The target is the small ribosomal subunit protein uS8 from Alphaproteobacteria, possibly one domain of it: MVVTDTISDMLTTIRNGLLLSKEFVKTPSSKIKLNLLKILQEEGFIKSFKENEIKKGIKEIKIDLSYTNGKPAIKIISRISKPGRRVYSKLKDLPSYFKGYGVTIVTTSKGIMTDKKARLENLSGEILCQVF
The binder is a nanobody, a single antibody domain of 113 residues, which begins as: QVQLQESGGGLVQAGGSLRLSCAASGNSDIFDNVGWYRQAPGKEREFVAAINDDGQTRYADSVKGRFTISRDNAKNTVYLQMNSLKPEDTAVYYCASFVRYYWGQGTQVTVSS

Co-folded model of the target and the binder:
């Protein structure tokens, strides 16, 4: 049975849009996507995003893609924890792999945040994705 | 327990090439984001290259065009092809799993002028 992974669908949409040098992409809206995109914008991986209602009760997110010197701001984007294969971490044990190159985005009991914020708040969580 | 084992380091003259390998052993669940870091004497460990499960790659600016990271999923191995080596590339090279918090023991690369 194939389990639907709407986060992976959004990440693939972003990846494909960047490969084609698109100015923006669109994806069906959800709260988890909006929270994830807020982090990506704050970290400089996307320019902006906006939720729009396209029909009654149907919402869509427009994601403005980011490029530096004509090259994508996102080099690698990976869905880590998936339906059917969840990946959890004790975030205190995470080394600082990226040293400013990227971000690990986690779901914690206090919401979706970066690995840095989760570590400062002494939280553990599920690793949603990694971007750099 | 997962362990990462680097191999392929050694002594090479400037302009030469080396190919590093990183193999996982044990019951590794995740080899999704893997990369190479290096540490020269007296310096902090620095990023070199990374590759994900889909084959996306990223390189440090200092190695772009000279180094190529690749993976062989059938062998659960990641490679770093290092060409046009410079003395500044002299360092211990570490393989890392970014998801599972494992570092290898490192392999020495020494580039003589």
């Amino acid at each position: 049975m194939v389990v639907t992974d709407t986060i992976s669908d959004m990440l693939t949409t972003i990846r494909n849009g960047l490969l084609l040098s698109k100015e923006f992409v669109k994806t069906p809206s959800s709260k988890i996507k909006l929270n994830l995109l807020k982090i990506l914008q704050e970290e400089g991986f996307i320019k902006s995003f906006k939720e729009n209602e396209i029909k009654k009760g149907i919402k869509e997110i427009k994601i403005d893609l980011s490029y530096t010197n004509g090259k994508p701001a996102i080099k690698i984007i990976s869905r880590i924890s998936k339906p059917g294969r969840r990946v959890y971490s004790k975030l205190k044990d995470l080394p600082s792999y990226f040293k400013g190159y990227g971000v690990t985005i986690v779901t914690t009991s206090k919401g979706i945040m970066t690995d840095k914020k989760a570590r400062l708040e002494n939280l553990s969580g599920e690793i949603l994705c990694q971007v750099f | 327990q997962v362990q990462l084992q680097e191999s392929g380091g050694g002594l090479v003259q400037a302009g030469g090439s080396l190919r590093l390998s990183c193999a996982a052993s044990g019951n590794s669940d995740i080899f999704d984001n893997v990369g190479w870091y290096r540490q020269a004497p007296g310096k902090e460990r620095e990023f070199v290259a990374a590759i994900n499960d889909d084959g996306q790659t990223r390189y440090a600016d200092s190695v772009k065009g000279r180094f190529t990271i690749s993976r062989d999923n059938a062998k659960n191995t990641v490679y770093l092809q290092m060409n046009s080596l410079k003395p500044e590339d002299t360092a211990v090279y570490y393989c890392a799993s970014f998801v599972r918090y494992y570092w290898g023991q490192g392999t020495q690369v020494t580039v003589s002028s």

Residues are numbered sequentially along each chain as shown. The site on uS8 combines a strand running from Lys75 to Arg79, the loop that follows it (Ile80, Ser81, Lys82, Arg85, Arg86), a second loop around Pro95, Tyr97, Phe98 and Tyr101, and the nearby Arg15, Gln130 and Phe132. It is therefore rich in positive charge, but it also offers greasy and aromatic surface. The nanobody meets it with its three variable loops, CDR1, CDR2 and CDR3, and with a few framework residues. Nothing here is measured at the bench: the structures are computed, and each effect is called from how a prediction model rates the modelled interface. The starting nanobody serves as the first working design.

Given Ile30Trp, Asn33Ser, Asn52Lys and Tyr101Phe together, the mutant is expected to fall far short of the working design in binding the target. In the working design, Asn33 in CDR1 hydrogen-bonds to the target's Gln130, Asn52 in CDR2 lies against Ile76 and hydrogen-bonds to Ser78, and Tyr101 in CDR3 rests on Leu94, Pro95 and Tyr97; Ile30 has no steady contact. The mutant's placement is too uncertain for new contacts to be read. One plausible factor is Lys52, which adds positive charge to an already positive site, but the four mutations cannot be separated. The working design is unchanged.

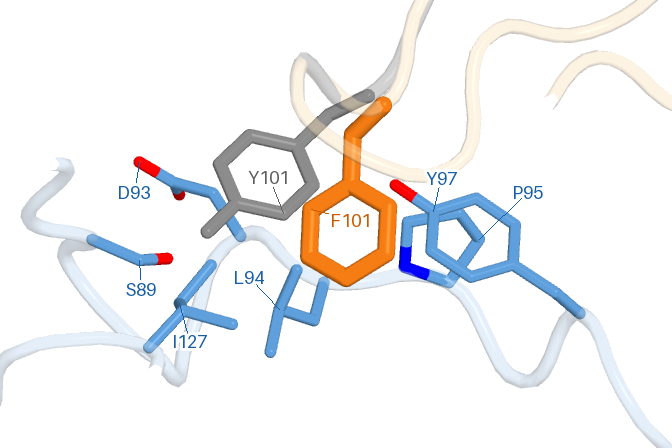
Close-up of Tyr101Phe, the variant laid onto the earlier design's pose, with the old side chain in gray, the new one in orange and target residues in blue, among them Leu94, Pro95 and Tyr97. These views use one predicted model apiece and draw its polar contacts as dashes; the description keeps to bonds found in a majority of the models.

Arg58Gln is predicted to weaken binding to the target. Arg58, in CDR2, lies along the target's Lys75, Ile76 and Phe132, and its side chain hydrogen-bonds to the backbone of Tyr101. With glutamine there, the model gives no dependable placement, so the replacement contacts are unknown. Glutamine is shorter than arginine yet still polar, and perhaps covers this partly greasy patch poorly. As a single mutation, it carries the whole effect, and Arg58 stays.

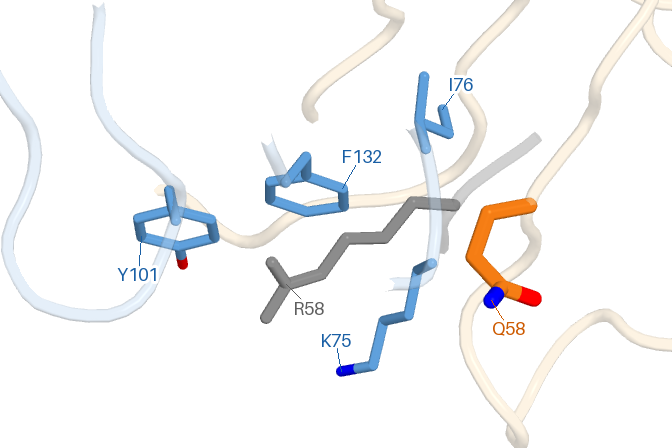
Close-up of Arg58Gln, with the target's Lys75, Ile76, Tyr101 and Phe132.

Consider Ile30Thr, Asp32Thr, Ile51Leu and Asn52Met, which together are predicted to worsen binding greatly. Asp32 in CDR1 forms a salt bridge with the target's Arg85, and Asn52 holds Ile76 and Ser78. Ile51 only grazes Ile76, and Ile30 touches nothing steadily. The mutant has no reliable modelled pose. Methionine at 52 cannot replace the asparagine's side-chain hydrogen bond to Ser78, which may contribute, though the share of each mutation is unknown. None is carried forward.

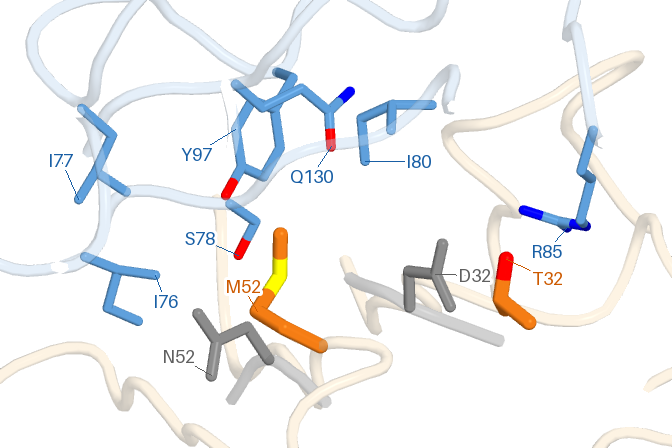
Close-up of Asn52Met and Asp32Thr, with target residues including Ile76, Ser78, Ile80 and Arg85.

Here Ile30Leu, Asp32Gln, Asp54Tyr and Tyr101Pro are examined together. Binding to the target is predicted to be enhanced by them. Gln32 gives up the salt bridge with Arg85 and lies against Ile80. Tyr54, in CDR2, replaces a salt bridge with Arg15 by contact between its ring and that same arginine. Pro101 leaves Leu94, Pro95 and Tyr97 for Asp93, while the unaltered Arg100 gains a side-chain hydrogen bond to the backbone of Tyr88. Residue 30 remains without steady contact. An aromatic ring can sit well against an arginine, which may help at 54, but no single mutation can claim the gain. All four enter the working design.

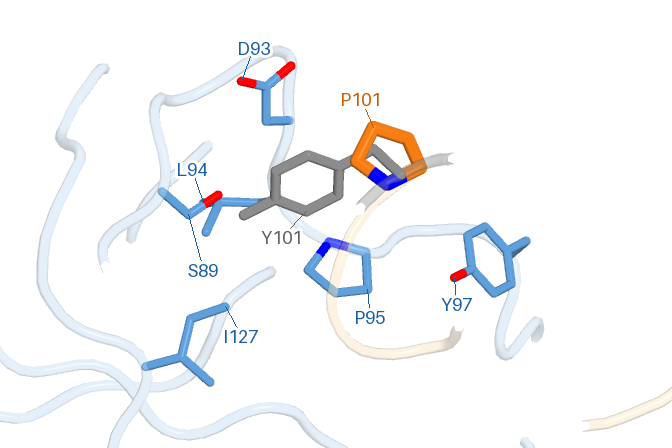
Close-up of Tyr101Pro, with target residues including Asp93, Leu94, Pro95 and Tyr97.

Mutant Asp29Glu, Tyr54Trp, Gln56Asp, Arg58Tyr; the predicted binding to the target is diminished. Asp29, in CDR1, has a salt bridge with Arg85, and Glu29 loses it. Trp54 reaches Leu11 and Thr12 as well as Arg15. Asp56 gains a salt bridge with Arg15 but loses the glutamine's hydrogen bond to the backbone of Ile77. Tyr58 keeps Lys75, gains Phe132, and loses Ile76 and Tyr101 along with the hydrogen bond to the latter's backbone. The binder's own Phe98 also loses Phe132 and a backbone hydrogen bond to Tyr97. The added contacts at 54 evidently do not offset the combined losses. The working design keeps its residues.

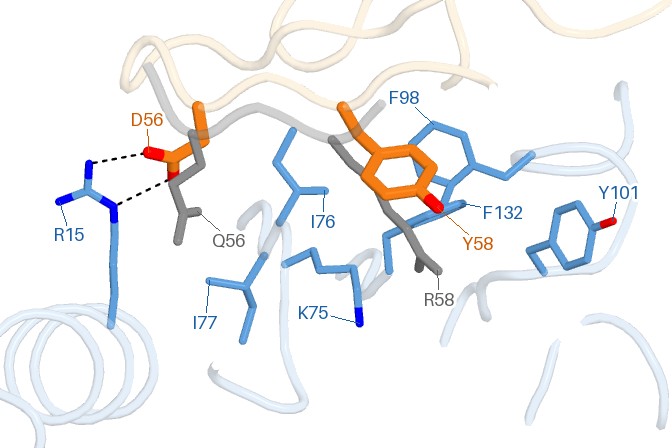
Close-up of Arg58Tyr and Gln56Asp, with target residues including Arg15, Ile76, Tyr101 and Phe132.

Given Gln32Asp, Tyr54Asp, Arg58Tyr and Pro101Tyr, the mutant is expected to fall short of the working design in binding the target. Asp32 and Asp54 restore salt bridges with Arg85 and Arg15, and Tyr101 touches Lys92, Asp93 and Pro95. Tyr58 gains Phe98 and Phe132 but loses Tyr101. Elsewhere, Asn33 loses its hydrogen bond to Ser78, and the framework residue Tyr37 lets go of Tyr97. Two regained charge pairs are thus not enough to rescue the combination, perhaps because uncharged contacts also matter here. The working design stands.

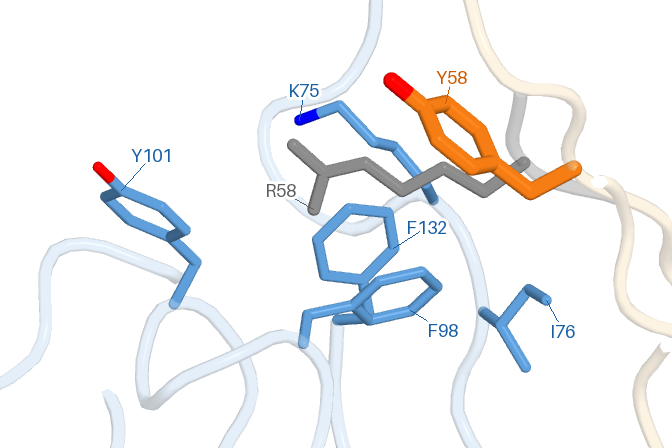
Close-up of Arg58Tyr, with the target's Lys75, Ile76, Phe98, Tyr101 and Phe132.

Asn33Val is predicted to leave binding to the target about unchanged. Asn33 hydrogen-bonds to both Ser78 and Gln130; valine, which has no polar group in its side chain, gives up both bonds and rests against Phe132 instead. The new greasy contact may roughly repay the lost polar ones. Since this mutation is alone, position 33 appears tolerant of the exchange in this background. With no gain to carry forward, asparagine remains.

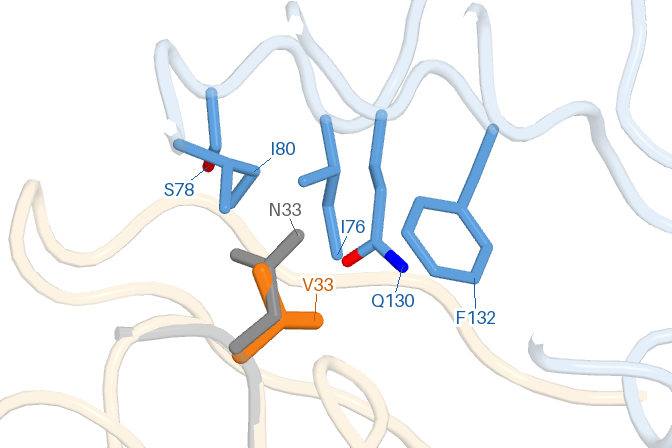
Close-up of Asn33Val, with target residues including Ser78, Gln130 and Phe132.

Consider Tyr54Asp, Arg58Glu, Phe98Leu and Val99Leu, which together are predicted to worsen binding. Asp54 regains the salt bridge with Arg15. Glu58 keeps Lys75 and Ile76 but loses Tyr101. In CDR3, Leu98 retains the target's Phe98 and a backbone hydrogen bond to Gln130, yet loses Tyr97 and Phe132, and Leu99 still lies against Ile80. Tyr37 also loses its hydrogen bond to the backbone of Tyr97. Leucine's smaller, non-aromatic side chain may leave the aromatic neighbours of position 98 less well covered, though the group hides its share. The working design is retained.

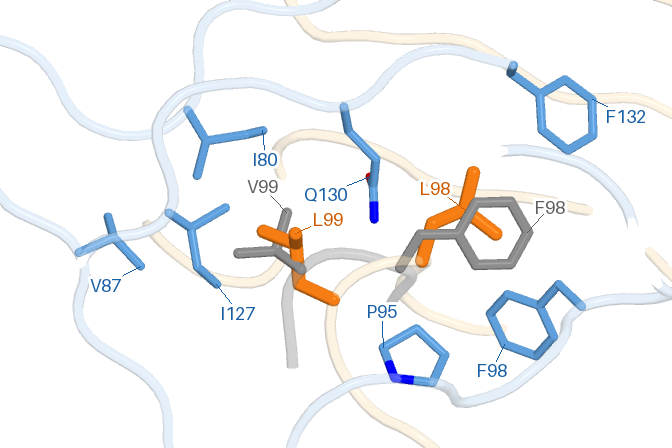
Close-up of Phe98Leu and Val99Leu, with target residues including Ile80, Phe98, Gln130 and Phe132.

Here Thr57Leu, Arg58His, Ser97Tyr and Arg100Ile are examined. Binding to the target is predicted to be diminished by them. Leu57 only brushes Lys75 and Ile76, as threonine does. His58 gains Phe132 but loses Tyr101. Tyr97 of the binder loses the backbone hydrogen bond that Ser97 makes to the target's Tyr97, and Ile100 loses both of arginine's hydrogen bonds, to Tyr88 and Tyr97. Isoleucine's side chain cannot hydrogen-bond, which accounts for the lost link to Tyr88 but not necessarily for the whole result. The mutations are left behind.

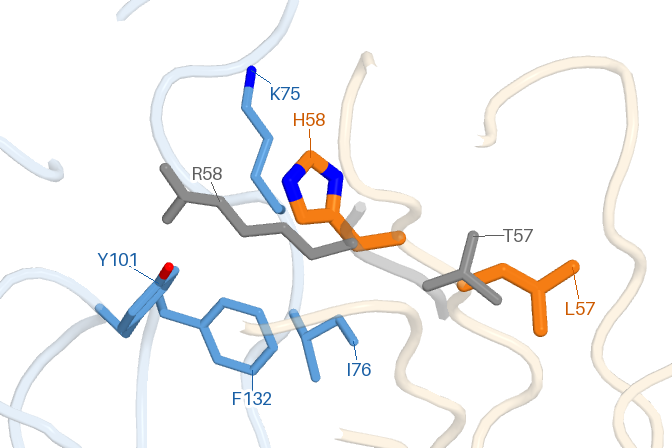
Close-up of Arg58His and Thr57Leu, with the target's Lys75, Ile76, Tyr101 and Phe132.

Mutant Asn33Gln, Asn52Met, Tyr54Val, Gln56Phe; the predicted binding to the target is greatly diminished. Before the change, Asn52 hydrogen-bonds to Ser78, Tyr54 covers Arg15, and Gln56 hydrogen-bonds to Arg15 and to the backbone of Ile77. Afterwards the model cannot settle the binder on the site. Methionine and phenylalanine have no side-chain polar group suited to replacing those hydrogen bonds, a likely but unisolated handicap. The working design keeps its polar CDR2 residues.

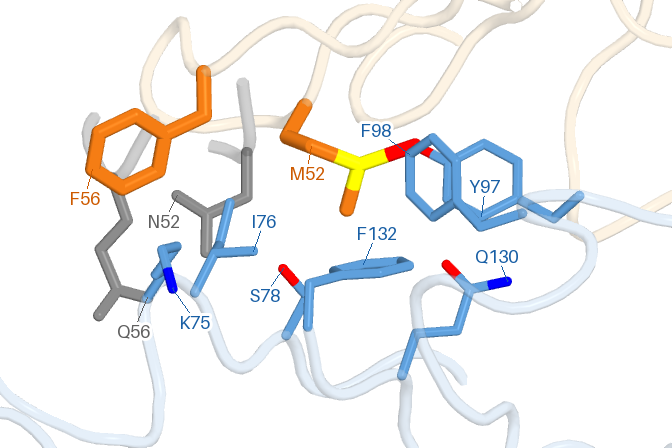
Close-up of Asn52Met and Gln56Phe, with target residues including Ile76, Ser78, Gln130 and Phe132.

Given Ser28Tyr, Asp29Phe, Tyr54Asn and Val99Gly, the mutant is expected to fall far short of the working design in binding the target. Ser28 sits at the edge of Arg85, Asp29 pairs with that arginine, Tyr54 covers Arg15, and Val99 rests on Ile80. No trustworthy pose survives to show what replaces these contacts. Phenylalanine at 29 can neither form a salt bridge nor hydrogen-bond through its side chain, which may be one cause among several. All four mutations are dropped.

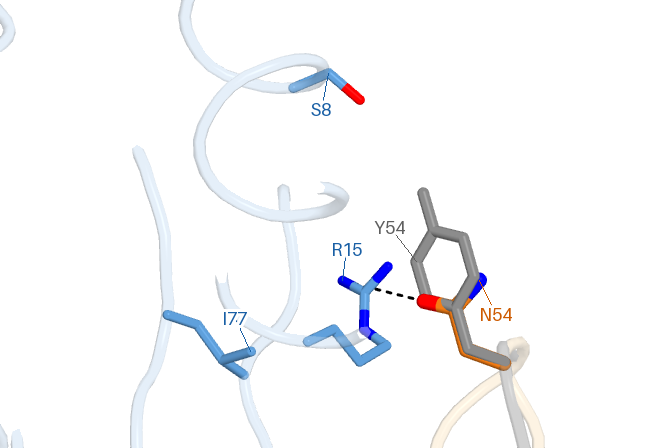
Close-up of Tyr54Asn, with the target's Ser8, Arg15 and Ile77.

Asp29Gln is predicted to strengthen binding to the target. The aspartate's salt bridge with Arg85 disappears, but Gln29 hydrogen-bonds to Arg85 itself and to the backbones of Ile80 and Arg85, and lies against Arg85 and Val87. Nearby Gln32 also gains a hydrogen bond to the backbone of Ile80. A neutral amide can hydrogen-bond to several partners, which may outweigh one charge pair here. The mutation stands alone, so the predicted gain belongs to it, and Gln29 joins the working design.

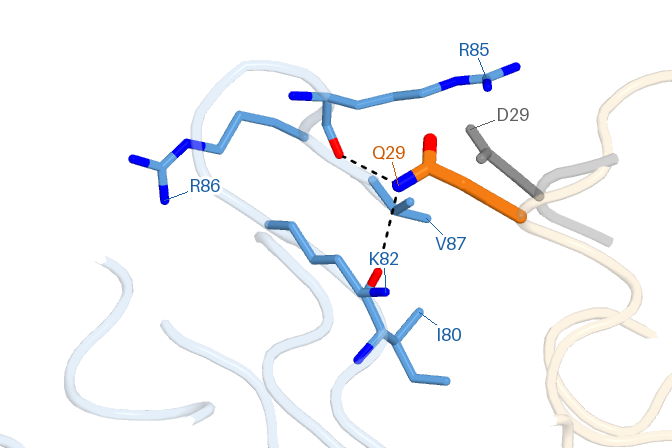
Close-up of Asp29Gln, with target residues including Ile80, Arg85 and Val87.

Consider Asn27Leu, Gln29Ile, Asn33Val and Tyr54Pro, which together are predicted to worsen binding greatly. Asn27 hydrogen-bonds to Arg85, and Gln29 holds Ile80, Arg85 and Val87. The mutant's pose is unresolved. Leucine and isoleucine cannot make side-chain hydrogen bonds, so the polar hold of CDR1 on the Arg85 loop may well be lost. Val33 is nearly neutral by itself in an earlier background, making it a less obvious culprit, but this combination does not settle the matter. The working design remains.

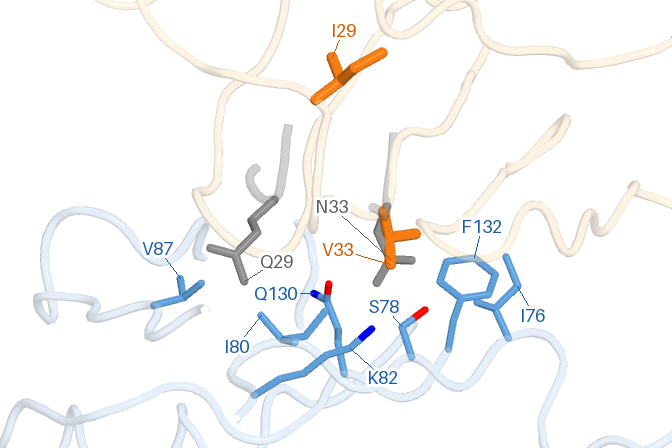
Close-up of Asn33Val and Gln29Ile, with target residues including Ser78, Ile80, Val87 and Phe132.

Here Ser28Arg, Tyr54Phe, Arg58Lys and Arg100Tyr are examined. Binding to the target is predicted to be greatly diminished by them. Arg58 now spans Lys75, Ile76, Tyr101 and Phe132, and Arg100 hydrogen-bonds to the backbone of Tyr88. The modelled position of the mutant is too doubtful to say what the new side chains touch. Arginine at 28 would bring a positive charge towards the target's Arg85, and repulsion may play a part. The effects remain entangled, and none of the mutations is kept.

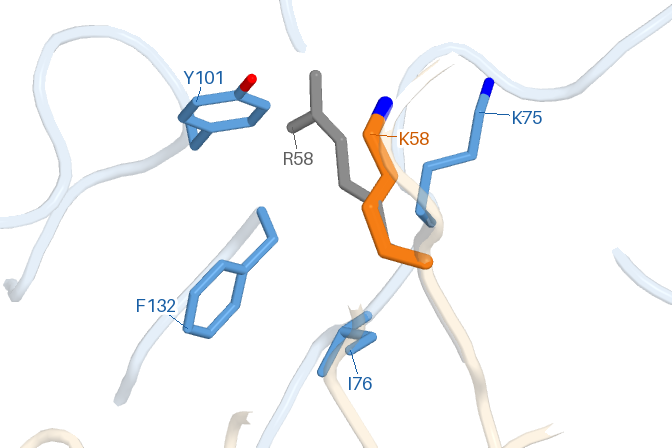
Close-up of Arg58Lys, the variant laid onto the earlier design's pose, with the target's Lys75, Ile76, Tyr101 and Phe132.

Mutant Ser97Asn; the predicted binding to the target is greatly diminished. Ser97, in CDR3, only grazes the target's Tyr97, and Asn97 has no steady contact. The other changes lie away from it: Gln29 loses Val87 and its hydrogen bond to the backbone of Arg85, Gln32 loses its bond to the backbone of Ile80, and Pro101 gains Pro95. Asparagine is larger than serine and may disturb the loop, but the contacts do not fully explain so large a fall. Serine stays in place.

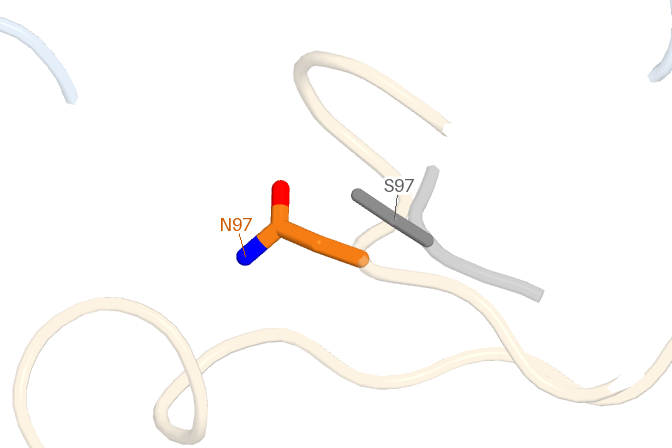
Close-up of Ser97Asn, where no target residue is close enough to be drawn.

Given Phe31Leu, Val34Met, Arg58Leu and Phe98Met, the mutant is expected to surpass the working design in binding the target. Leu58 keeps all four of arginine's neighbours, Lys75, Ile76, Tyr101 and Phe132, while giving up the hydrogen bond to the backbone of Tyr101. Met98 trades the target's Phe98 for Tyr97, keeps Phe132, and makes backbone hydrogen bonds to both Tyr97 and Gln130. Residues 31 and 34 have no steady contact before or after. Nonpolar side chains at 58 and 98 may suit the greasy and aromatic surface, but the credit is shared. All four mutations are adopted.

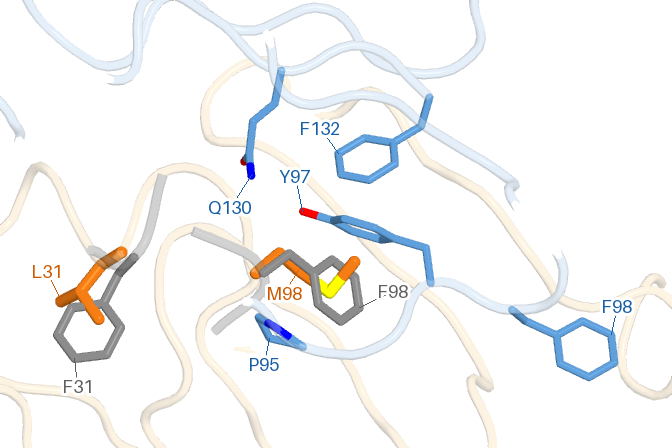
Close-up of Phe98Met and Phe31Leu, with target residues including Tyr97, Phe98, Gln130 and Phe132.

This mutant is the overall best, and is predicted to bind far better than the starting nanobody: QVQLQESGGGLVQAGGSLRLSCAASGNSQLLQNMGWYRQAPGKEREFVAAINDYGQTLYADSVKGRFTISRDNAKNTVYLQMNSLKPEDTAVYYCASMVRPYWGQGTQVTVSS

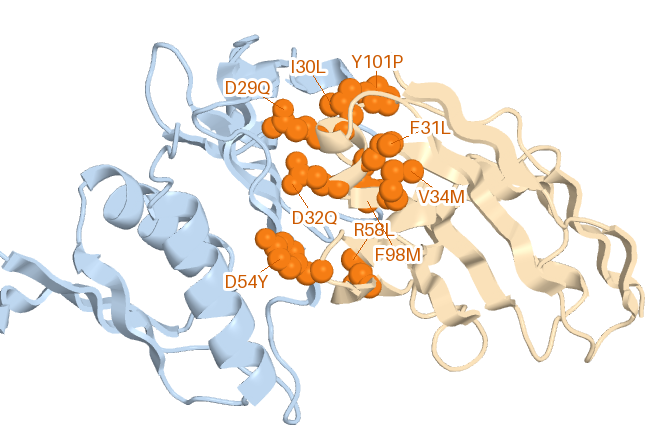
The whole final complex, with the target in pale blue, the binder in pale orange and the side chains that differ from the start as orange spheres.

What the predictions favor is a binder that meets the positive loop of uS8 with neutral, polar side chains. In CDR1, Gln29 is the clearest case, because it is tested alone; glutamate, phenylalanine and isoleucine there appear only in losing groups. Gln32 and Ser28 complete the hold on Ile80 and Arg85, while Asn33 can give way to valine at little predicted cost.

In CDR2, Asn52 and Gln56 supply hydrogen bonds around Arg15, Ile77 and Ser78, and every group that replaces either one loses. Position 54 favors tyrosine against Arg15, though all its evidence comes from groups. Position 58 needs a side chain that covers Lys75, Ile76, Tyr101 and Phe132: leucine does so in the final design, arginine serves before it, and glutamine alone is worse. Tyrosine, glutamate, histidine and lysine also fare badly there, but always in company.

In CDR3, a nonpolar residue at 98 suits Tyr97 and Phe132, with methionine present in the best design and leucine in a losing group. Val99 against Ile80 and a compact Pro101 near Asp93 are also favored, less certainly. Ser97 is best left alone, since asparagine by itself is costly. The predictions advise against adding positive charge near Arg85, stripping the polar groups from CDR1 and CDR2, or assuming that a salt bridge must beat a well-placed neutral side chain.